Designing an antibody Fv against a bacterial DUF2141 protein

A lysine set in an aspartate-rich loop is the most distinctive residue of this site on a bacterial DUF2141 domain-containing protein. Nearby lie hydrophobic loop residues and strands bearing aromatic side chains. The binder is an antibody Fv, numbered sequentially along each chain, and its residues are marked heavy or light. Structures and outcomes alike reflect a prediction model's reading of the interface, and none comes from an experiment.

Target sequence: MKTIAPLFAFAWLALGAATASAATVQIVVANIKEAKGTIRMSLCPQDKFLGDDCPYSGTAPATVPQATVVIPNVAPGVYAVQGYQDVNDNHKVDRTLLGVPEEGVAFSRDPSYFFAPPDFKDAAFTVSPQGTRVTLRLRYF

Starting design, the first lead: VH: QVQLQQSGAELVKPGASVKISCKASGYTFTTHDMNWVKQRPGKGLEWIGQIDPDNGKTNYNGKFKGKATLTADKSSSTAYMQFSSLTSEDSAVYFCARTLQFVPNSFGYWGQGTTLTVSS VL: DIQMTQTTSSLSASLGDRVSISCRASQDIINGLNWYQQKPDGTVKLLIHYARKLASGVPSRFSGSGFGTDYSLTITNLEQEDIATYFCQQTKQLPATFGAGTKLEIK

Co-folded model of the target and the binder:
Amino acid sequence: MKTIAPLFAFAWLALGAATASAATVQIVVANIKEAKGTIRMSLCPQDKFLGDDCPYSGTAPATVPQATVVIPNVAPGVYAVQGYQDVNDNHKVDRTLLGVPEEGVAFSRDPSYFFAPPDFKDAAFTVSPQGTRVTLRLRYF
Amino acid sequence: QVQLQQSGAELVKPGASVKISCKASGYTFTTHDMNWVKQRPGKGLEWIGQIDPDNGKTNYNGKFKGKATLTADKSSSTAYMQFSSLTSEDSAVYFCARTLQFVPNSFGYWGQGTTLTVSS
Amino acid sequence: DIQMTQTTSSLSASLGDRVSISCRASQDIINGLNWYQQKPDGTVKLLIHYARKLASGVPSRFSGSGFGTDYSLTITNLEQEDIATYFCQQTKQLPATFGAGTKLEIK
Repeated sequence: MKTIAPLFAFAWLALGAATASAATVQIVVANIKEAKGTIRMSLCPQDKFLGDDCPYSGTAPATVPQATVVIPNVAPGVYAVQGYQDVNDNHKVDRTLLGVPEEGVAFSRDPSYFFAPPDFKDAAFTVSPQGTRVTLRLRYF
Repeated sequence: QVQLQQSGAELVKPGASVKISCKASGYTFTTHDMNWVKQRPGKGLEWIGQIDPDNGKTNYNGKFKGKATLTADKSSSTAYMQFSSLTSEDSAVYFCARTLQFVPNSFGYWGQGTTLTVSS
Repeated sequence: DIQMTQTTSSLSASLGDRVSISCRASQDIINGLNWYQQKPDGTVKLLIHYARKLASGVPSRFSGSGFGTDYSLTITNLEQEDIATYFCQQTKQLPATFGAGTKLEIK
């Protein structure tokens, strides 16, 4: 006598949709004119752009003519980079009394910003799950 | 998270001096200028001045030169504003406010305010 | 000094409404204008910088507009939490100067 046991179809719950991707962002900072201080970069989603509370940041020593800032463990998405050369290592963008930066400043995609802070759309780029490399240029005033 | 904690309310007589404190936390105190703002009801807001806590350099609104003195103590992460020769027109709420790095002259974080009452 | 004028001292509106708050500068400020919100408990936060750019964490129902000397803050879909006083500030030059404020009430 053949007994046929019912096959339990075990639904393999694919939890892959809940896995957090961790991407590395490489920020190549060009046009560094002096090998002084620290290059400080922040990676900002739209709602944090131009704020002081961006969720990702990194640094590199200032080297001429460029340095690379590596930011690990970035969730894929749309971001902008904001940053500066911190010449005296005081962790601030030094400014004249008129608010003009005394240190090199940069944003991703090198938007025009002499007379206005840049718009997020002009600085924005996508961080892919495989990682992303972006180049930007310091501007001195 | 950035917090600016100001000292409590002050009740003083005309001609006295007072010193209001603003203790910063959640960031490195020396990395941003600290500003002070006066608020009287119906008069809006008036900028008093700013201090660079790293080097003590100040810039005052000319209206408040000789009235207000701004100082900062790095070791306690505290900014101070001292008034002298108080009059009833100095009765107001006073705020400390910290700038943003990438947006000049913009006050991104504010203390809770300190009420100063100058009364005979 | 640049004078900032908010001619409306108070404004009443209903939940879900769209309102605009005006601010005028005594000279061209070239979009150098910020908006601040002061809640009834006295707390202040930055809403808008450079006339129309949202500050970090500010809901998209807030927007700024204008040019030259005439600027506006617009709030759509008013919520109870929007009960506050709103101040404009010019950033073109020192001293920083502010409007007298516009108090928004929900009726």

Trial 1. The light chain receives S to G at position 56 and L to V at position 94. Light S56 hydrogen bonds to target D53 and the D47 backbone, while light L94 grazes target L97. The pair is predicted to be neutral and is set aside. Glycine makes no lasting contact and valine still grazes L97, so the serine's bonds appear dispensable.

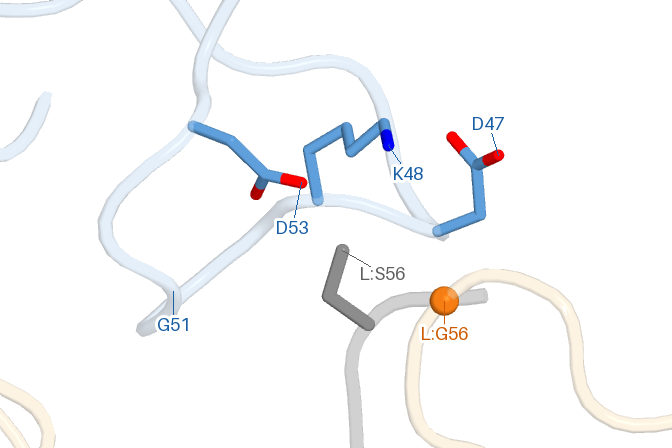
Light S to G at position 56 near target D47, K48 and D53, with the old side chain gray, the new orange and the target blue. Each close-up shows one of several predicted models, with close polar atoms joined by dashes; the text follows the consensus of the predictions, so the two can differ.

Trial 2. Heavy Q to D at position 101 accompanies light L to F at position 94, beside target L97. Heavy Q101, in CDR-H3, lies against target K92 and V93 and hydrogen bonds to the H91 and V93 backbone, while its own backbone bonds to target D52 and R95. Predicted affinity decreases, and both are dropped. The model cannot place this variant reliably. A shorter, charged side chain may suit the acidic loop poorly, although the phenylalanine could also be responsible.

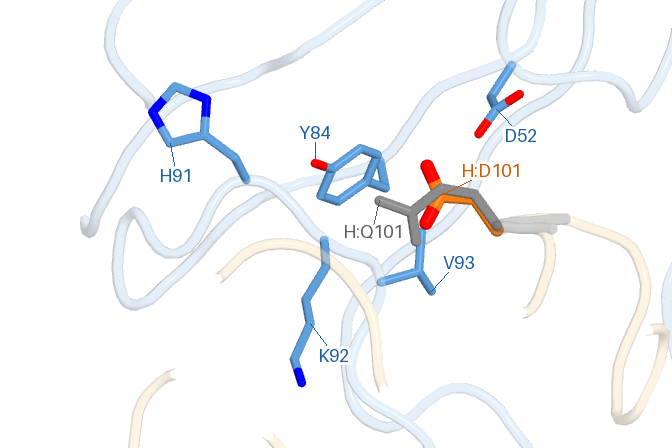
Heavy Q to D at position 101, with target D52, H91, K92 and V93.

Trial 3. The replacement is heavy V to A at position 103, where valine rests against target L50. The variant scores level with the current lead and is not kept. Alanine only just reaches L50, suggesting that this hydrophobic contact contributes little.

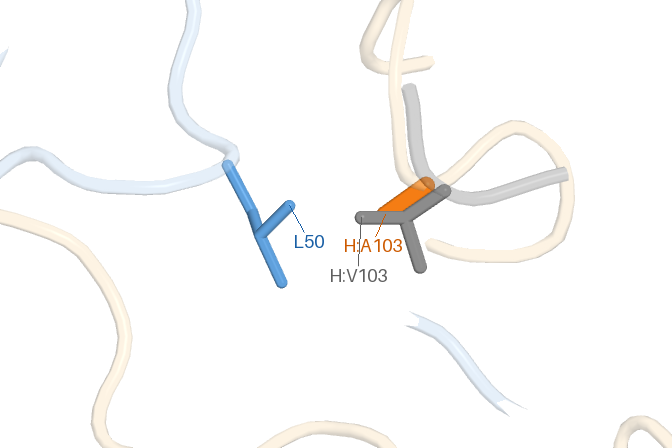
Heavy V to A at position 103, beside target L50.

Trial 4. Light Y to W at position 50 alters a ring that covers target A116 and P117 and hydrogen bonds to the F115 backbone. Predicted affinity holds steady, so tyrosine stays. Tryptophan loses the bond but lies against all three residues, and its broader surface may offset the loss.

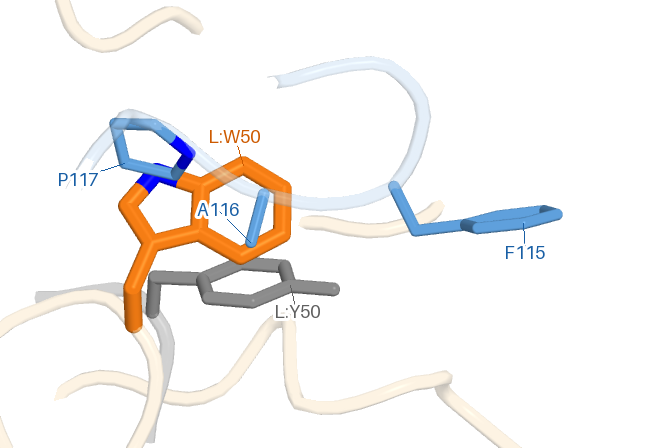
Light Y to W at position 50, with target F115, A116 and P117.

Trial 5. Light K to N at position 53 replaces a CDR-L2 lysine that forms a salt bridge with target D119 and a hydrogen bond to the P117 backbone. Predicted affinity increases greatly, and the variant becomes the current lead. Asparagine merely brushes target F49, L50 and F120, while light S56 exchanges its bond to the target D47 backbone for one to K48. These contacts do not explain so large a gain. Possibly a short, neutral side chain is easier to accommodate beside hydrophobic residues than a long, charged one.

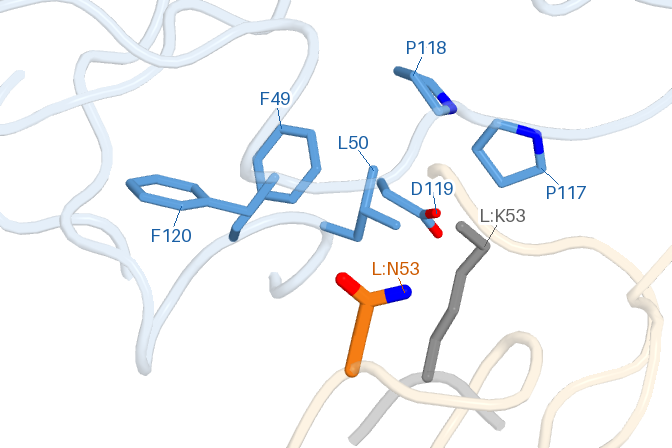
Light K to N at position 53, among target F49, L50, P117, D119 and F120.

Trial 6. The heavy chain receives H to Y at position 32 and F to L at position 102. Heavy H32 touches and hydrogen bonds to target D52, and heavy F102 nestles among target L50, Q82, G83, V93 and F107. The combination is predicted to be deleterious and is discarded. Tyrosine touches D52 without the bond. Leucine retains only Q82 from the old pocket, adding a backbone hydrogen bond to target R95. Either loss could account for the decline.

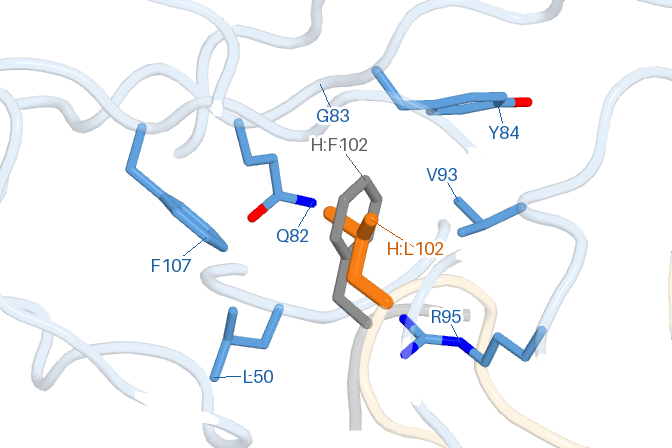
Heavy F to L at position 102, with target L50, Q82, V93 and F107.

Trial 7. Heavy T to V at position 31, a residue resting on target H91, is paired with heavy F to S at position 102, in the pocket lined by target L50, V93 and F107. The variant scores far below the current lead and is dropped. No dependable binding arrangement emerges. A small, polar serine would leave the greasy pocket largely empty, which is the likelier cause, though the valine's effect is not separated.

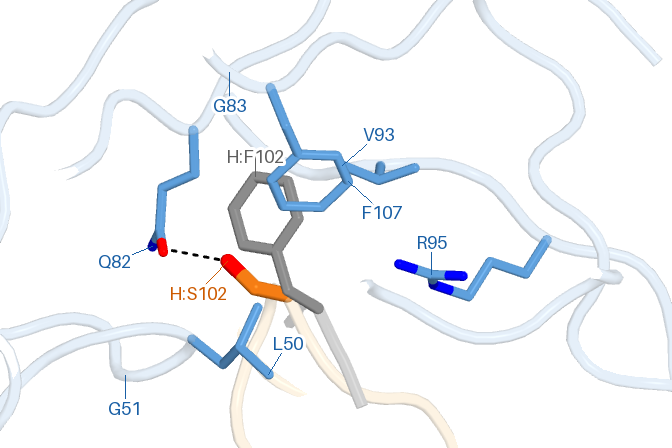
Heavy F to S at position 102, with target L50, Q82, V93 and F107.

Trial 8. The replacements are heavy D to S at position 33 and light S to T at position 56. Heavy D33 forms a salt bridge with target K92, and light S56 hydrogen bonds to target K48. Predicted affinity is essentially unchanged, and neither is retained. The new serine loses touch with the target, threonine bonds to target D53, and heavy Q101 loses its bond to the target H91 backbone. Heavy D54 now forms a salt bridge with K92, so one carboxylate may be standing in for another.

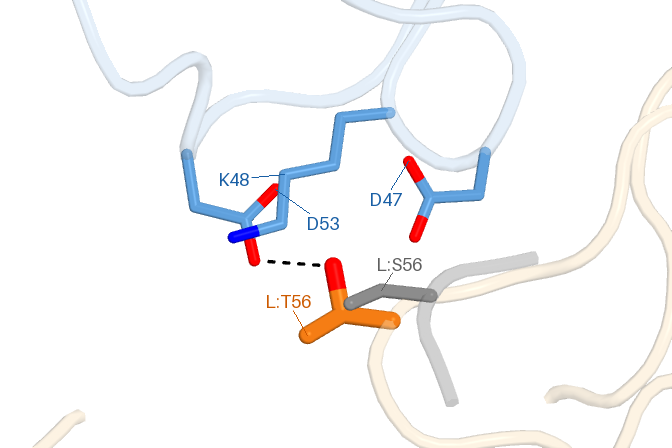
Light S to T at position 56, near target D47, K48 and D53.

Trial 9. Light Y to A at position 50 comes with light R to K at position 52. The tyrosine covers target A116 and P117, and the arginine forms a salt bridge with target D119. Together they are predicted to be neutral, leaving the current lead in place. Alanine keeps only the P117 contact, and lysine hardly reaches D119. Neither the ring nor the salt bridge seems essential here.

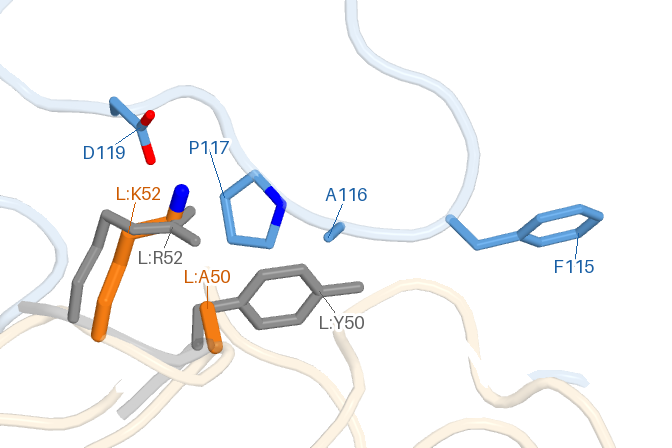
Light Y to A at position 50 and R to K at position 52, with target A116, P117 and D119.

Trial 10. The heavy chain receives T to Y at position 31 and S to V at position 106. Heavy T31 leans on target H91, whereas heavy S106 has no persistent target contact. The variant scores above the current lead and succeeds it. Tyrosine both lies against H91 and hydrogen bonds to it, and valine stays clear of the target. Heavy F102 gains contact with target Y84 and a backbone bond to R95, although heavy H32 and Q101 give up some contacts. Pairing a polar ring with histidine plausibly helps, but valine might contribute by shaping CDR-H3.

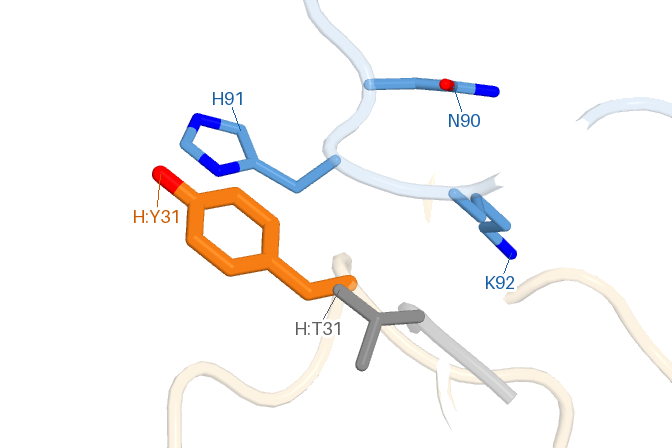
Heavy T to Y at position 31, with target N90, H91 and K92.

Trial 11. Heavy D to Y at position 54 is combined with heavy G to D at position 108. Neither old residue regularly touches the target. Predicted affinity increases, and both pass into the current lead. Tyrosine lies against target N90 and hydrogen bonds to the N88 backbone, while heavy D33 settles against target K92. The electrostatics look less favorable: heavy D108 approaches target D52, heavy D52 approaches target D94, and heavy R98 loses its salt bridge to target D52. Tyrosine is therefore the more plausible source of the gain, though it is not tested alone.

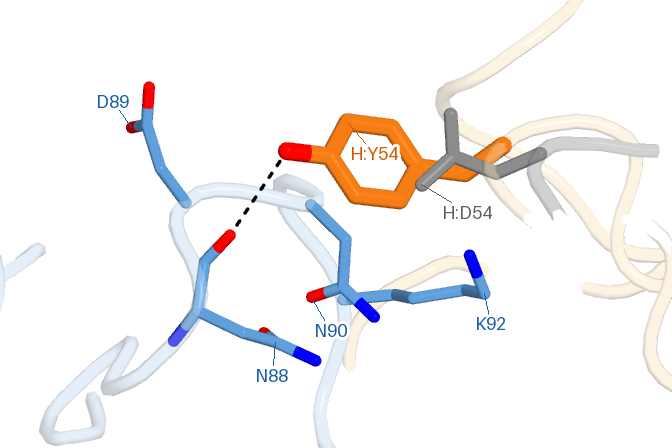
Heavy D to Y at position 54, with target N88, N90 and K92.

Trial 12. Heavy F to L at position 102 is joined by light K to L at position 92. Heavy F102 now contacts target L50, Q82, G83, Y84, V93 and F107, while light K92 skims target L98 and G99. The variant scores on a par with the current lead and is set aside. Heavy L102 keeps L50, Q82, F107 and the backbone bond to target R95, light L92 remains peripheral, and heavy Q101 gains contact with target H91. Leucine seems to fill enough of the pocket, unless its partner masks a loss.

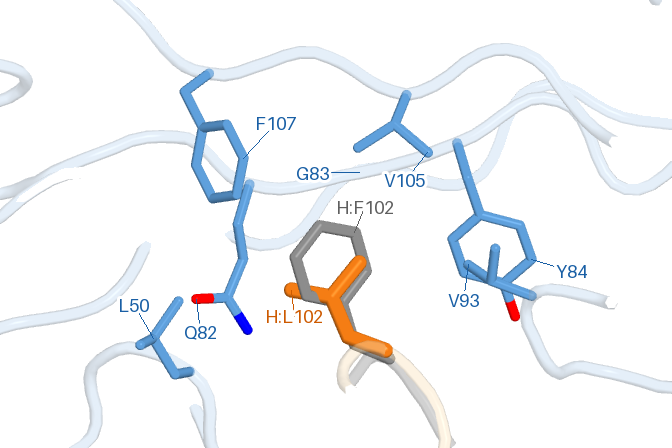
Heavy F to L at position 102, with target L50, Q82, Y84 and F107.

Trial 13. Heavy F to L at position 102 is now made alone, with phenylalanine starting in the same pocket. The replacement is predicted to be neutral, and phenylalanine stays. Leucine again contacts target L50, Q82 and F107 and keeps the R95 bond, so aromaticity appears unnecessary in this lead. That casts suspicion on heavy Y32 in trial 6, although leucine sat differently in that earlier background.

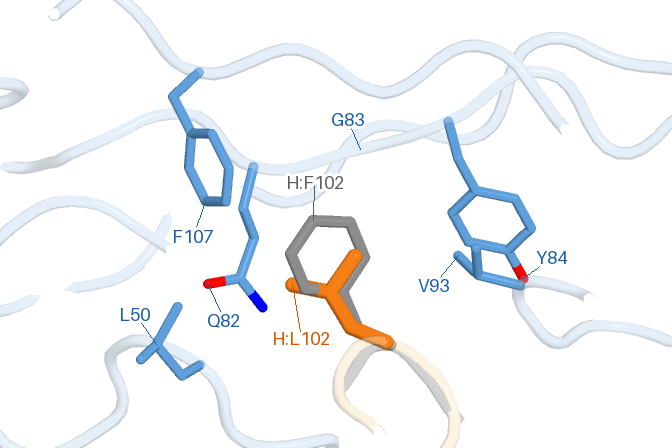
Heavy F to L at position 102 alone, with target L50, Q82, V93 and F107.

Trial 14. The heavy chain receives Y to A at position 31 and Y to S at position 54. Heavy Y31 engages target H91, and heavy Y54 engages target N90 and the N88 backbone. Predicted affinity decreases, so both tyrosines remain. Alanine only brushes target N90, H91 and K92, serine falls out of contact, and heavy D33 no longer nestles against K92. This supports a role for the rings along this loop without showing which matters more.

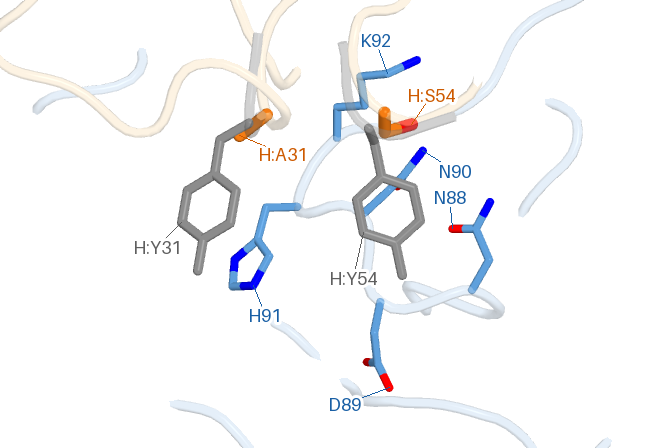
Heavy Y to A at position 31 and Y to S at position 54, with target N88, N90 and H91.

Trial 15. Heavy F to W at position 102 accompanies light Q to N at position 93. The phenylalanine occupies the pocket beside target V93 and F107, and the glutamine rests on target L98. The pair is predicted to be strongly deleterious and is discarded. Tryptophan keeps much of the pocket but loses V93 and F107, and asparagine scarcely reaches L98. Heavy D33, Y54 and Q101 also lose contacts with the target loop from N88 to V93, while light Y50 gains target A116. An oversized ring may displace the binder, though the asparagine could share the blame.

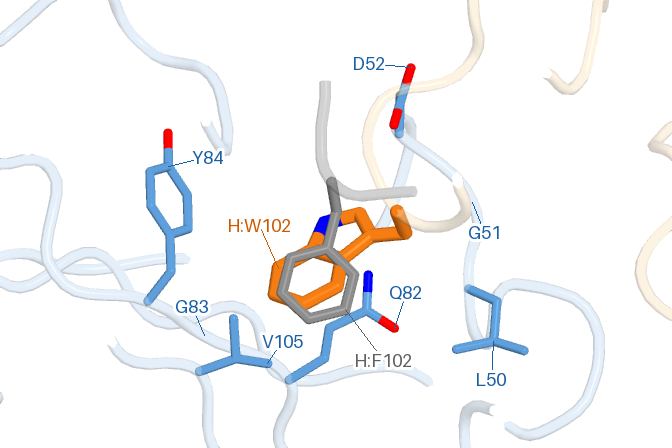
Heavy F to W at position 102, with target L50, Q82, G83 and Y84.

Trial 16. Light I to S at position 30 alters a CDR-L1 residue lying against target A116. Predicted affinity shows no real change, and isoleucine is retained. Serine makes only glancing contact with A116, so this patch probably adds little.

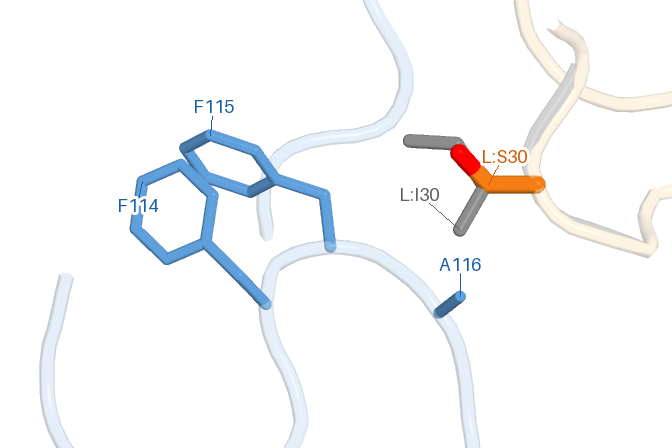
Light I to S at position 30, near target F114, F115 and A116.

The best design is the lead from trial 11, which scores far above the start and has a confidently modelled interface. It carries light N53 and heavy Y31, Y54, V106 and D108.

Final design: VH: QVQLQQSGAELVKPGASVKISCKASGYTFTYHDMNWVKQRPGKGLEWIGQIDPYNGKTNYNGKFKGKATLTADKSSSTAYMQFSSLTSEDSAVYFCARTLQFVPNVFDYWGQGTTLTVSS VL: DIQMTQTTSSLSASLGDRVSISCRASQDIINGLNWYQQKPDGTVKLLIHYARNLASGVPSRFSGSGFGTDYSLTITNLEQEDIATYFCQQTKQLPATFGAGTKLEIK

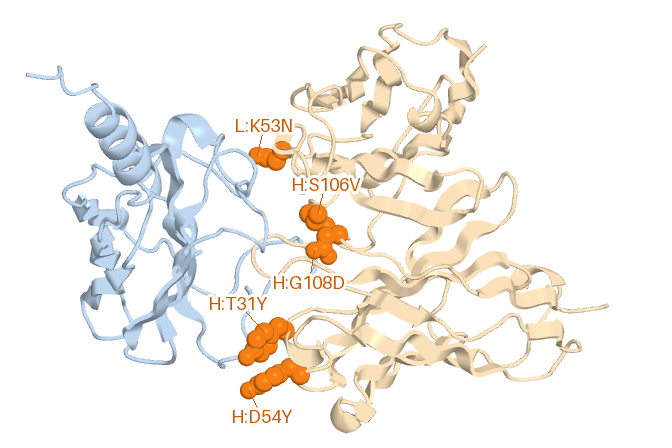
The final complex, with the target pale blue, the binder pale orange and side chains that differ from the start as orange spheres.

The predictions favor an interface centered on CDR-H3. Heavy position 102 suits a moderately large hydrophobe, phenylalanine or, in the final background, leucine, against target L50, Q82 and F107. Heavy Q101 supplies neutral hydrogen bonding to the target backbone at H91 and V93. Tyrosines at heavy 31 and 54 engage target H91, N90 and N88, with heavy aspartates pairing with target K92. At light 53, a short, neutral asparagine is strongly preferred to lysine, despite the lost salt bridge.

Heavy 103 and light 30, 50, 52 and 56 appear tolerant. The predictions discourage removing both heavy tyrosines. They also argue against serine or tryptophan at heavy 102, aspartate at heavy 101 and tyrosine at heavy 32, with the caution that each was tried only alongside another replacement.